The target is a DUF721 domain-containing protein from a Lentimicrobiaceae bacterium.

Target sequence: MNEDGYTLAELINEFYRRHNRESSLDEMKIIESWKSVVGGFIAAHTLDLRITKGILYVKVDADSLRNELMYSKSILLRNINRTTGTNILKDIVLI

Starting minibinder sequence: STEEAKEILRDVQNFTYKKTTSLDSIIEMMSITEDFVNKNPGKTEDEALTIVFGILSKKFNVEEKTLRTFLKIWIRFLMFLQ

Here is the predicted structure of the unmutated complex.
């Protein structure tokens, strides 16, 4: 709270704003949202999640799961953005 | 993991840095910390914390307990996203 000081969330947003960079806090929110967006089964089979330059890279442990997620990219992107209230994610790439 | 992201998000939302330190100083401390972490990817969180705390406590006149807690969360945030 500003009246008691600054939360680290506020400081992180200000840090990235001053450096003209996308807020990494939004990236963290996107990563945190994955399980709720895809459900427990897909989350349990997700080996890695990384965001670089607005692209969410998703590594899963099965080709059939990778294909399913590939066909669902538009819906996943929309649901992630809606759930997190963020707008930085441009694409999802399966690896 | 998504659980680790949840823990980090909770910590960044709940930690408050008191206004006894100027905003410009806090942002500079964050910049120095990020630069160190980016240039030293082989360090553990505890190793980075020890070194960066030593640098910042000498450069800035800040309360040590608050600085240590701030750096622990900020370093964890930075390293999680790498």
């Amino acid at each position: 709270m500003n009246e008691d000081g600054y939360t680290l969330a506020e400081l992180i947003n200000e840090f990235y704003r001053r450096h003209n960079r996308e807020s990494s806090l939004d990236e963290m929110k996107i990563i945190e949202s994955w399980k709720s967006v895809v459900g427990g089964f897909i989350a349990a089979h997700t080996l890695d999640l990384r965001i670089t330059k607005g692209i969410l890279y998703v590594k899963v442990d099965a080709d059939s799961l990778r294909n399913e997620l590939m066909y669902s990219k538009s819906i996943l992107l929309r649901n992630i953005n809606r759930t997190t209230g963020t707008n930085i994610l441009k694409d999802i790439v399966l690896i | 993991s998504t659980e680790e992201a949840k823990e980090i998000l909770r910590d960044v939302q709940n930690f408050t840095y008191k206004k006894t330190t100027s905003l410009d100083s806090i942002i500079e401390m964050m910049s120095i910390t990020e630069d160190f972490v980016n240039k030293n990817p082989g360090k553990t969180e505890d190793e980075a914390l020890t070194i960066v705390f030593g640098i910042l406590s000498k450069k800035f006149n800040v309360e040590e307990k608050t600085l240590r807690t701030f750096l622990k969360i900020w370093i964890r945030f930075l390293m999680f996203l790498q």

Every structure and binding outcome here was computed, with nothing measured experimentally.

The first trial changed the binder's threonine 16 to serine and tyrosine 17 to phenylalanine, both in its strand, and isoleucine 26 to phenylalanine in helix 2. Predicted binding was about the same. Phe17 kept the backbone hydrogen bond to target Tyr6 and added packing against Leu8 and Leu11, while Ser16 lost its packing against target Gly5. Phe26 met the same residues as isoleucine had. The hydroxyl of Tyr17 therefore seemed dispensable, but the starting design remained the baseline.

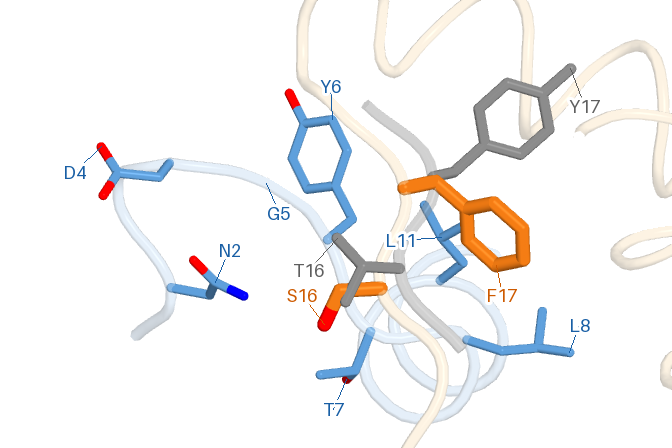
Tyrosine 17 to phenylalanine and threonine 16 to serine near target Gly5, Tyr6, Leu8 and Leu11, with old side chains gray, new ones orange and target residues blue. In every panel, a dashed line is a polar contact in that particular model; the text follows the consensus of the predictions, so the two can differ.

The second trial changed threonine 16 to tyrosine alone, and the variant was predicted to bind more weakly. The ring reached beyond target Gly5 to Asn2 and Tyr6, and the residue hydrogen-bonded to the Gly5 backbone. However, binder Ala5, Lys19 and Ile26 each lost packing, so the local gain may have come at a cost elsewhere.

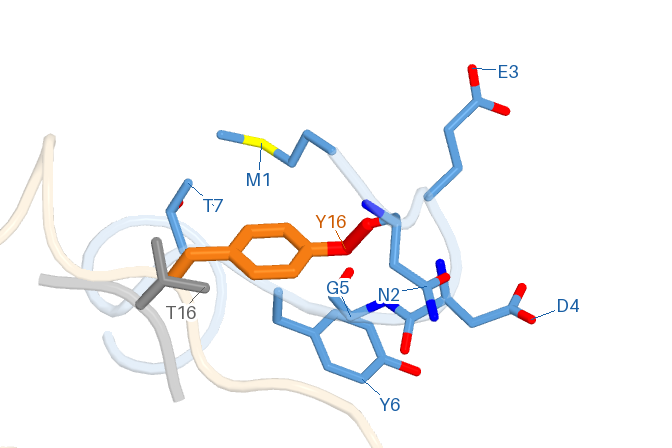
Threonine 16 to tyrosine, with target Asn2, Gly5 and Tyr6.

The third trial combined leucine 9 to phenylalanine in helix 1 with tyrosine 17 to valine and isoleucine 26 to valine. This design was predicted to bind far more weakly. Leu9 had lain against target Met28, Lys29 and Glu32, whereas phenylalanine traded Glu32 for Leu25. Val17 preserved the backbone hydrogen bond, but Val26 no longer reached target Tyr6. Any of the three substitutions could have contributed.

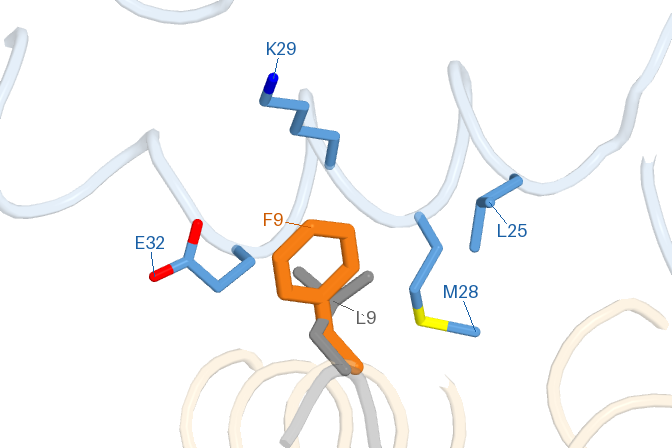
Leucine 9 to phenylalanine, with target Leu25, Met28, Lys29 and Glu32.

Changing glutamate 34 to histidine in helix 2, the fourth trial, weakened predicted binding. Both side chains rested against target Phe15, but only glutamate formed a salt bridge with target Arg21. Histidine offers no negative charge to pair with arginine, which probably explains the decline.

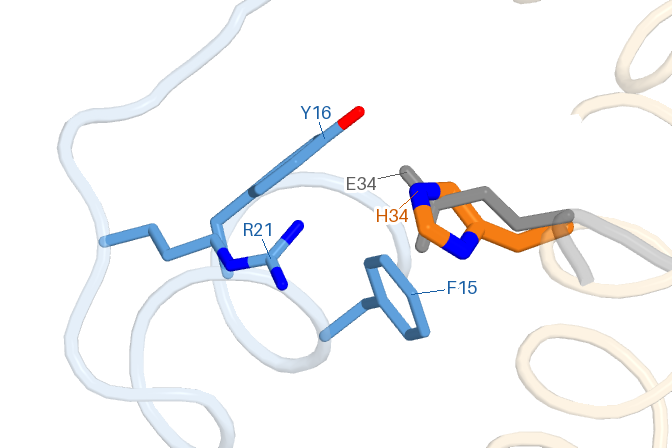
Glutamate 34 to histidine, beside target Phe15, Tyr16 and Arg21.

The fifth trial changed phenylalanine 15 to leucine in the loop before the binder's strand, tyrosine 17 to alanine, and phenylalanine 77 to leucine in helix 4. The result was predicted to bind much more weakly, and it could not be placed reliably on the target. In the baseline, these aromatic residues had engaged target Leu8, Tyr6, and a patch of Ile12, Ser24, Leu25 and Met28, respectively. Removing all three rings may have sacrificed too much packing.

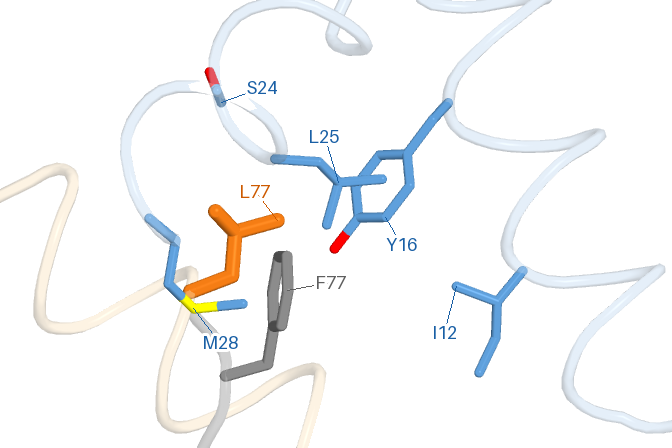
Phenylalanine 77 to leucine, among target Ile12, Tyr16, Ser24, Leu25 and Met28.

In the sixth trial, alanine 5 to glycine and valine 12 to serine, both in helix 1, accompanied phenylalanine 15 to leucine. Predicted binding fell sharply. The backbone hydrogen bonds to target Leu8 and Ala9 survived, but Ser12 lost target Ile12 and Gly5 lost target Met28. Less nonpolar surface and glycine's tendency to loosen helices are plausible causes, though neither was isolated.

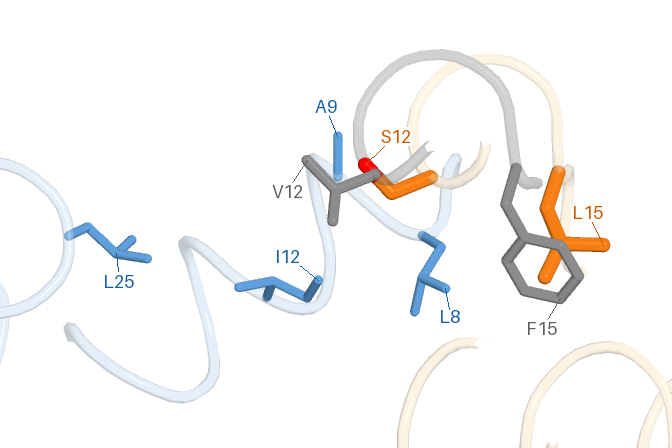
Valine 12 to serine and phenylalanine 15 to leucine, with target Leu8, Ala9, Ile12 and Leu25.

The seventh trial changed leucine 9 to isoleucine, giving a design predicted to bind far more weakly. Ile9 kept target Met28 and Glu32 but lost Lys29, and binder Ala5 came away from Met28. Isoleucine is the same size as leucine but branches closer to the backbone, suggesting that shape mattered here as well as hydrophobicity.

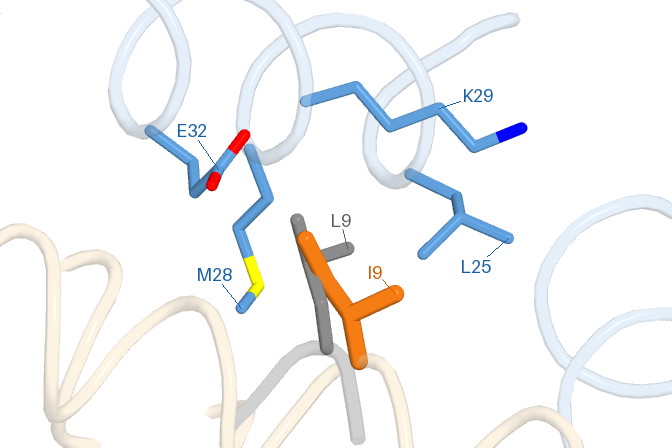
Leucine 9 to isoleucine, facing target Met28, Lys29 and Glu32.

Leucine 9 to threonine, the eighth trial, also made predicted binding much weaker. Threonine only grazed target Met28 and Glu32, and the Lys29 contact disappeared. A short, polar side chain was probably ill suited to covering the methionine and the nonpolar stems of its charged neighbors.

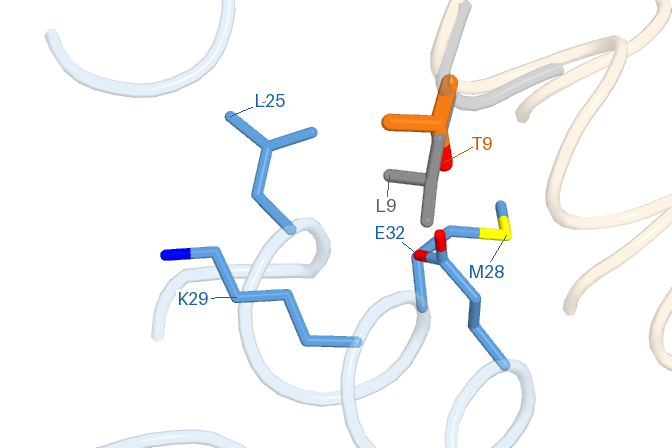
Leucine 9 to threonine, facing target Met28, Lys29 and Glu32.

The ninth trial changed tyrosine 17 to serine. The variant was predicted to bind far more weakly, with no dependable bound arrangement. Tyr17 had bonded to target Tyr6 through its backbone, which serine could also do, so that contact does not explain the loss. The ring may have helped hold the strand in position.

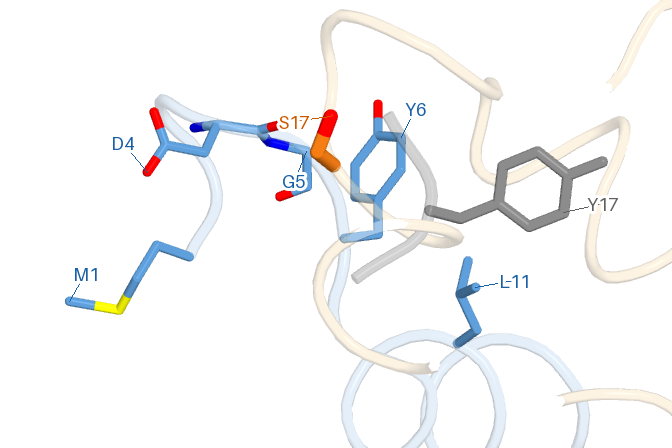
Tyrosine 17 to serine, overlaid on the baseline pose near target Gly5, Tyr6 and Leu11.

The tenth trial brought together glutamine 13 to asparagine in helix 1, isoleucine 27 to leucine in helix 2 and tryptophan 74 to phenylalanine in helix 4. The combination was predicted to bind more weakly. Position 13 remained peripheral, and Leu27 retained target Glu14, Phe15 and Arg18. Phe74 kept target Ile12 and gained Leu8 but gave up Phe15 and Tyr16, making the smaller ring a plausible, unproven cause.

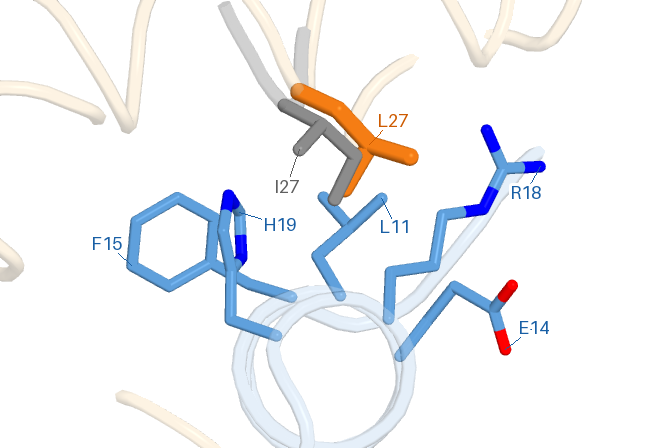
Isoleucine 27 to leucine, with target Glu14, Phe15 and Arg18.

The eleventh trial changed alanine 5 to leucine, methionine 30 to glutamine in helix 2 and phenylalanine 70 to valine in helix 4. This design was predicted to bind more tightly. Leu5 set a larger nonpolar side chain against target Met28 and Glu32. Gln30 kept target Phe15 and exchanged packing on Leu11 and Ile12 for a hydrogen bond to the Leu11 backbone, while Val70 still met target Leu8. Fuller packing or the new bond may have helped, but their effects could not be separated. All three substitutions entered the baseline.

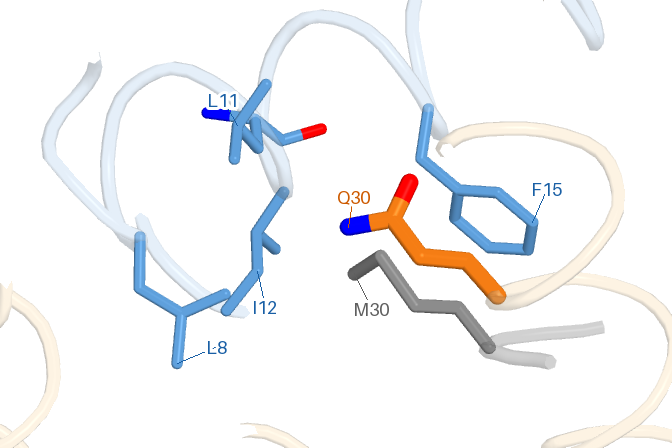
Methionine 30 to glutamine, with target Leu8, Leu11, Ile12 and Phe15.

From that baseline, the twelfth trial changed leucine 5 to methionine, and predicted binding tightened. Met5 retained target Met28 and Glu32 and also reached Ile31, although binder Phe77 lost target Ile12 and binder Leu81 lost target Met28. The longer, flexible side chain apparently fitted this face of the target helix better. It was carried forward into the baseline.

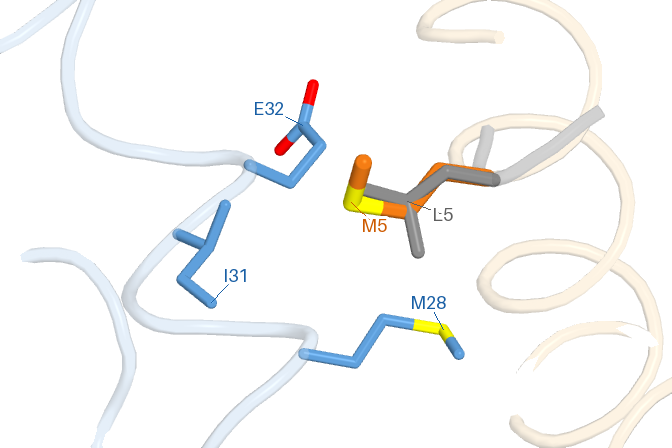
Leucine 5 to methionine, against target Met28, Ile31 and Glu32.

The thirteenth trial combined phenylalanine 15 to leucine with serine 31 to lysine in helix 2 and isoleucine 73 to valine in helix 4. It yielded a design predicted to bind far more weakly, whose position on the target was uncertain. Binder Phe15 and Ile73 had both touched target Leu8, and Ser31 had hydrogen-bonded to target His19. Thinner packing around Leu8 or a positive charge near target Arg18 could have been responsible.

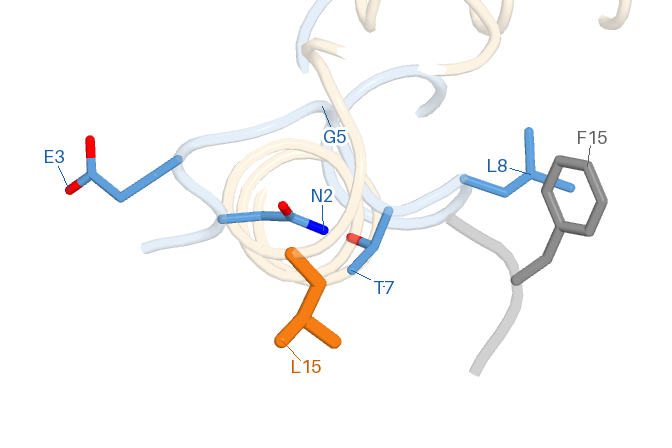
Phenylalanine 15 to leucine, overlaid on the baseline pose near target Gly5, Thr7 and Leu8.

With tyrosine 17 to aspartate, the fourteenth trial, predicted binding was much weaker, and no trustworthy complex emerged. In this baseline, Tyr17 leaned on target Leu11 besides pairing with the Tyr6 backbone. Aspartate is charged and generally unfavorable in strands, so it probably served neither role well.

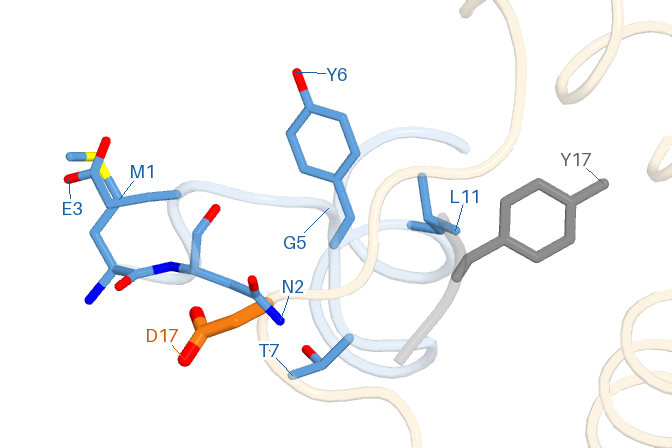
Tyrosine 17 to aspartate, superimposed on the baseline pose near target Tyr6, Thr7 and Leu11.

The fifteenth trial changed glutamine 13 to asparagine, isoleucine 27 to leucine and phenylalanine 77 to lysine. The variant was predicted to bind far more weakly and lacked a reliable pose. Phe77 had nestled among target Tyr16, Ser24, Leu25 and Met28, where burying a charge would likely be costly. The other two substitutions had kept their contacts in the tenth trial, which casts suspicion on lysine without isolating it.

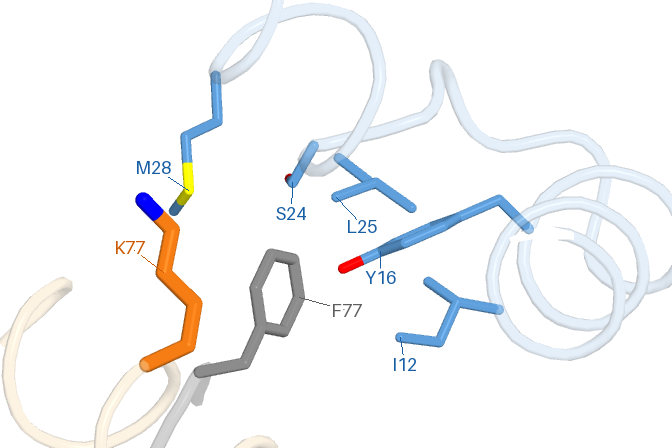
Phenylalanine 77 to lysine, overlaid on the baseline pose among target Tyr16, Ser24, Leu25 and Met28.

Methionine 5 to glutamate, the sixteenth trial, greatly weakened predicted binding and left the binder's placement unresolved. Methionine had covered target Met28, Ile31 and Glu32. Glutamate has similar reach, but would presumably put a negative charge against two hydrophobic residues and beside another acid.

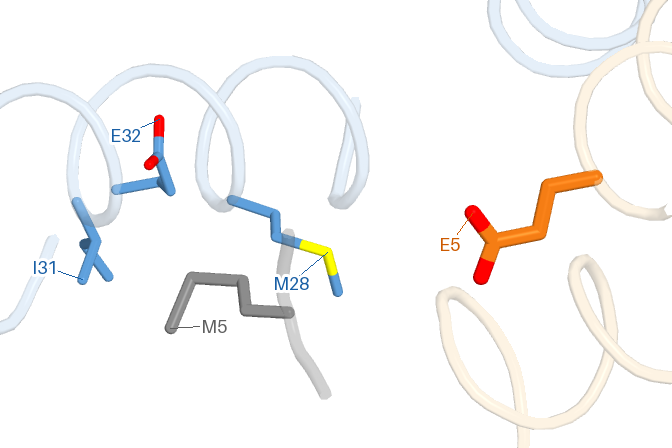
Methionine 5 to glutamate, superimposed on the baseline pose beside target Met28, Ile31 and Glu32.

The seventeenth trial changed serine 31 to tryptophan. This design was predicted to bind much more weakly, with no convincing bound structure. The substitution removed the small hydroxyl side chain that had bonded to target His19, and the bulky indole may have crowded the neighboring target helix.

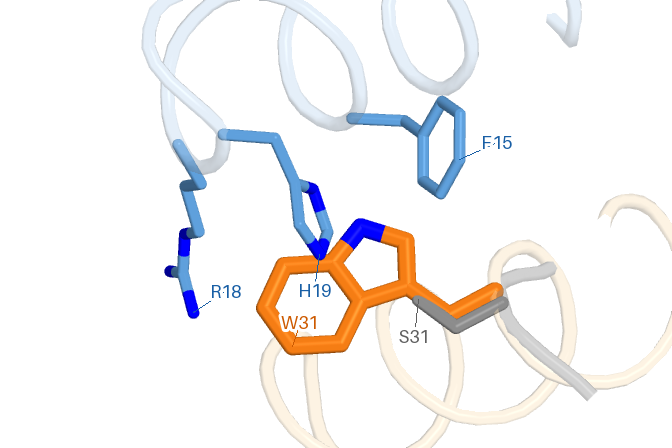
Serine 31 to tryptophan, overlaid on the baseline pose near target Phe15, Arg18 and His19.

The best design came from the twelfth trial and carried alanine 5 to methionine, methionine 30 to glutamine and phenylalanine 70 to valine. It was predicted to bind more tightly than the start, with a confidently modelled interface.

Final sequence: STEEMKEILRDVQNFTYKKTTSLDSIIEMQSITEDFVNKNPGKTEDEALTIVFGILSKKFNVEEKTLRTVLKIWIRFLMFLQ

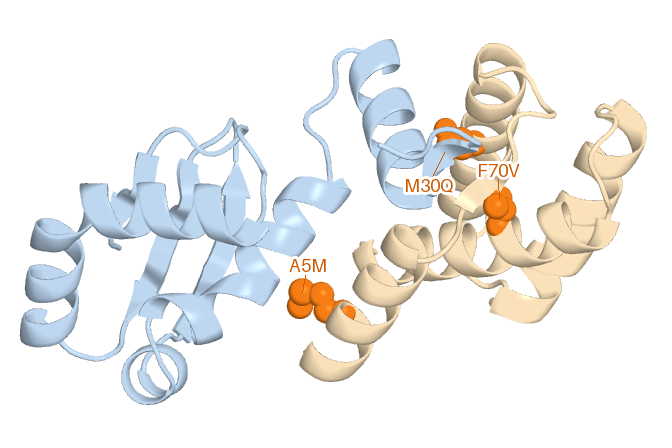
The final complex, with the target pale blue, the binder pale orange and side chains that differ from the start as orange spheres.

Against this target, the predictions favor nonpolar side chains of particular shapes along binder helix 1: methionine at 5 and leucine at 9 over target Met28 to Glu32, with Val12 beside target Leu8, Ala9 and Ile12. They also favor backbone pairing with target Tyr6, supported by an aromatic residue at binder position 17 and a small one at 16. Binder Phe15, Trp74 and Phe77 cover hydrophobic surface and appear worth keeping, although they were only changed alongside other residues.

On helix 2, the predictions favor Glu34 opposite target Arg21 and a small hydrogen-bonding residue at 31 opposite target His19. Gln30 offers a bond to the target backbone, though its separate value is unknown. The modelled results argue against charge at 5 and probably 77, branching near the backbone at 9, small polar or acidic residues at 17, and bulk at 16 or 31.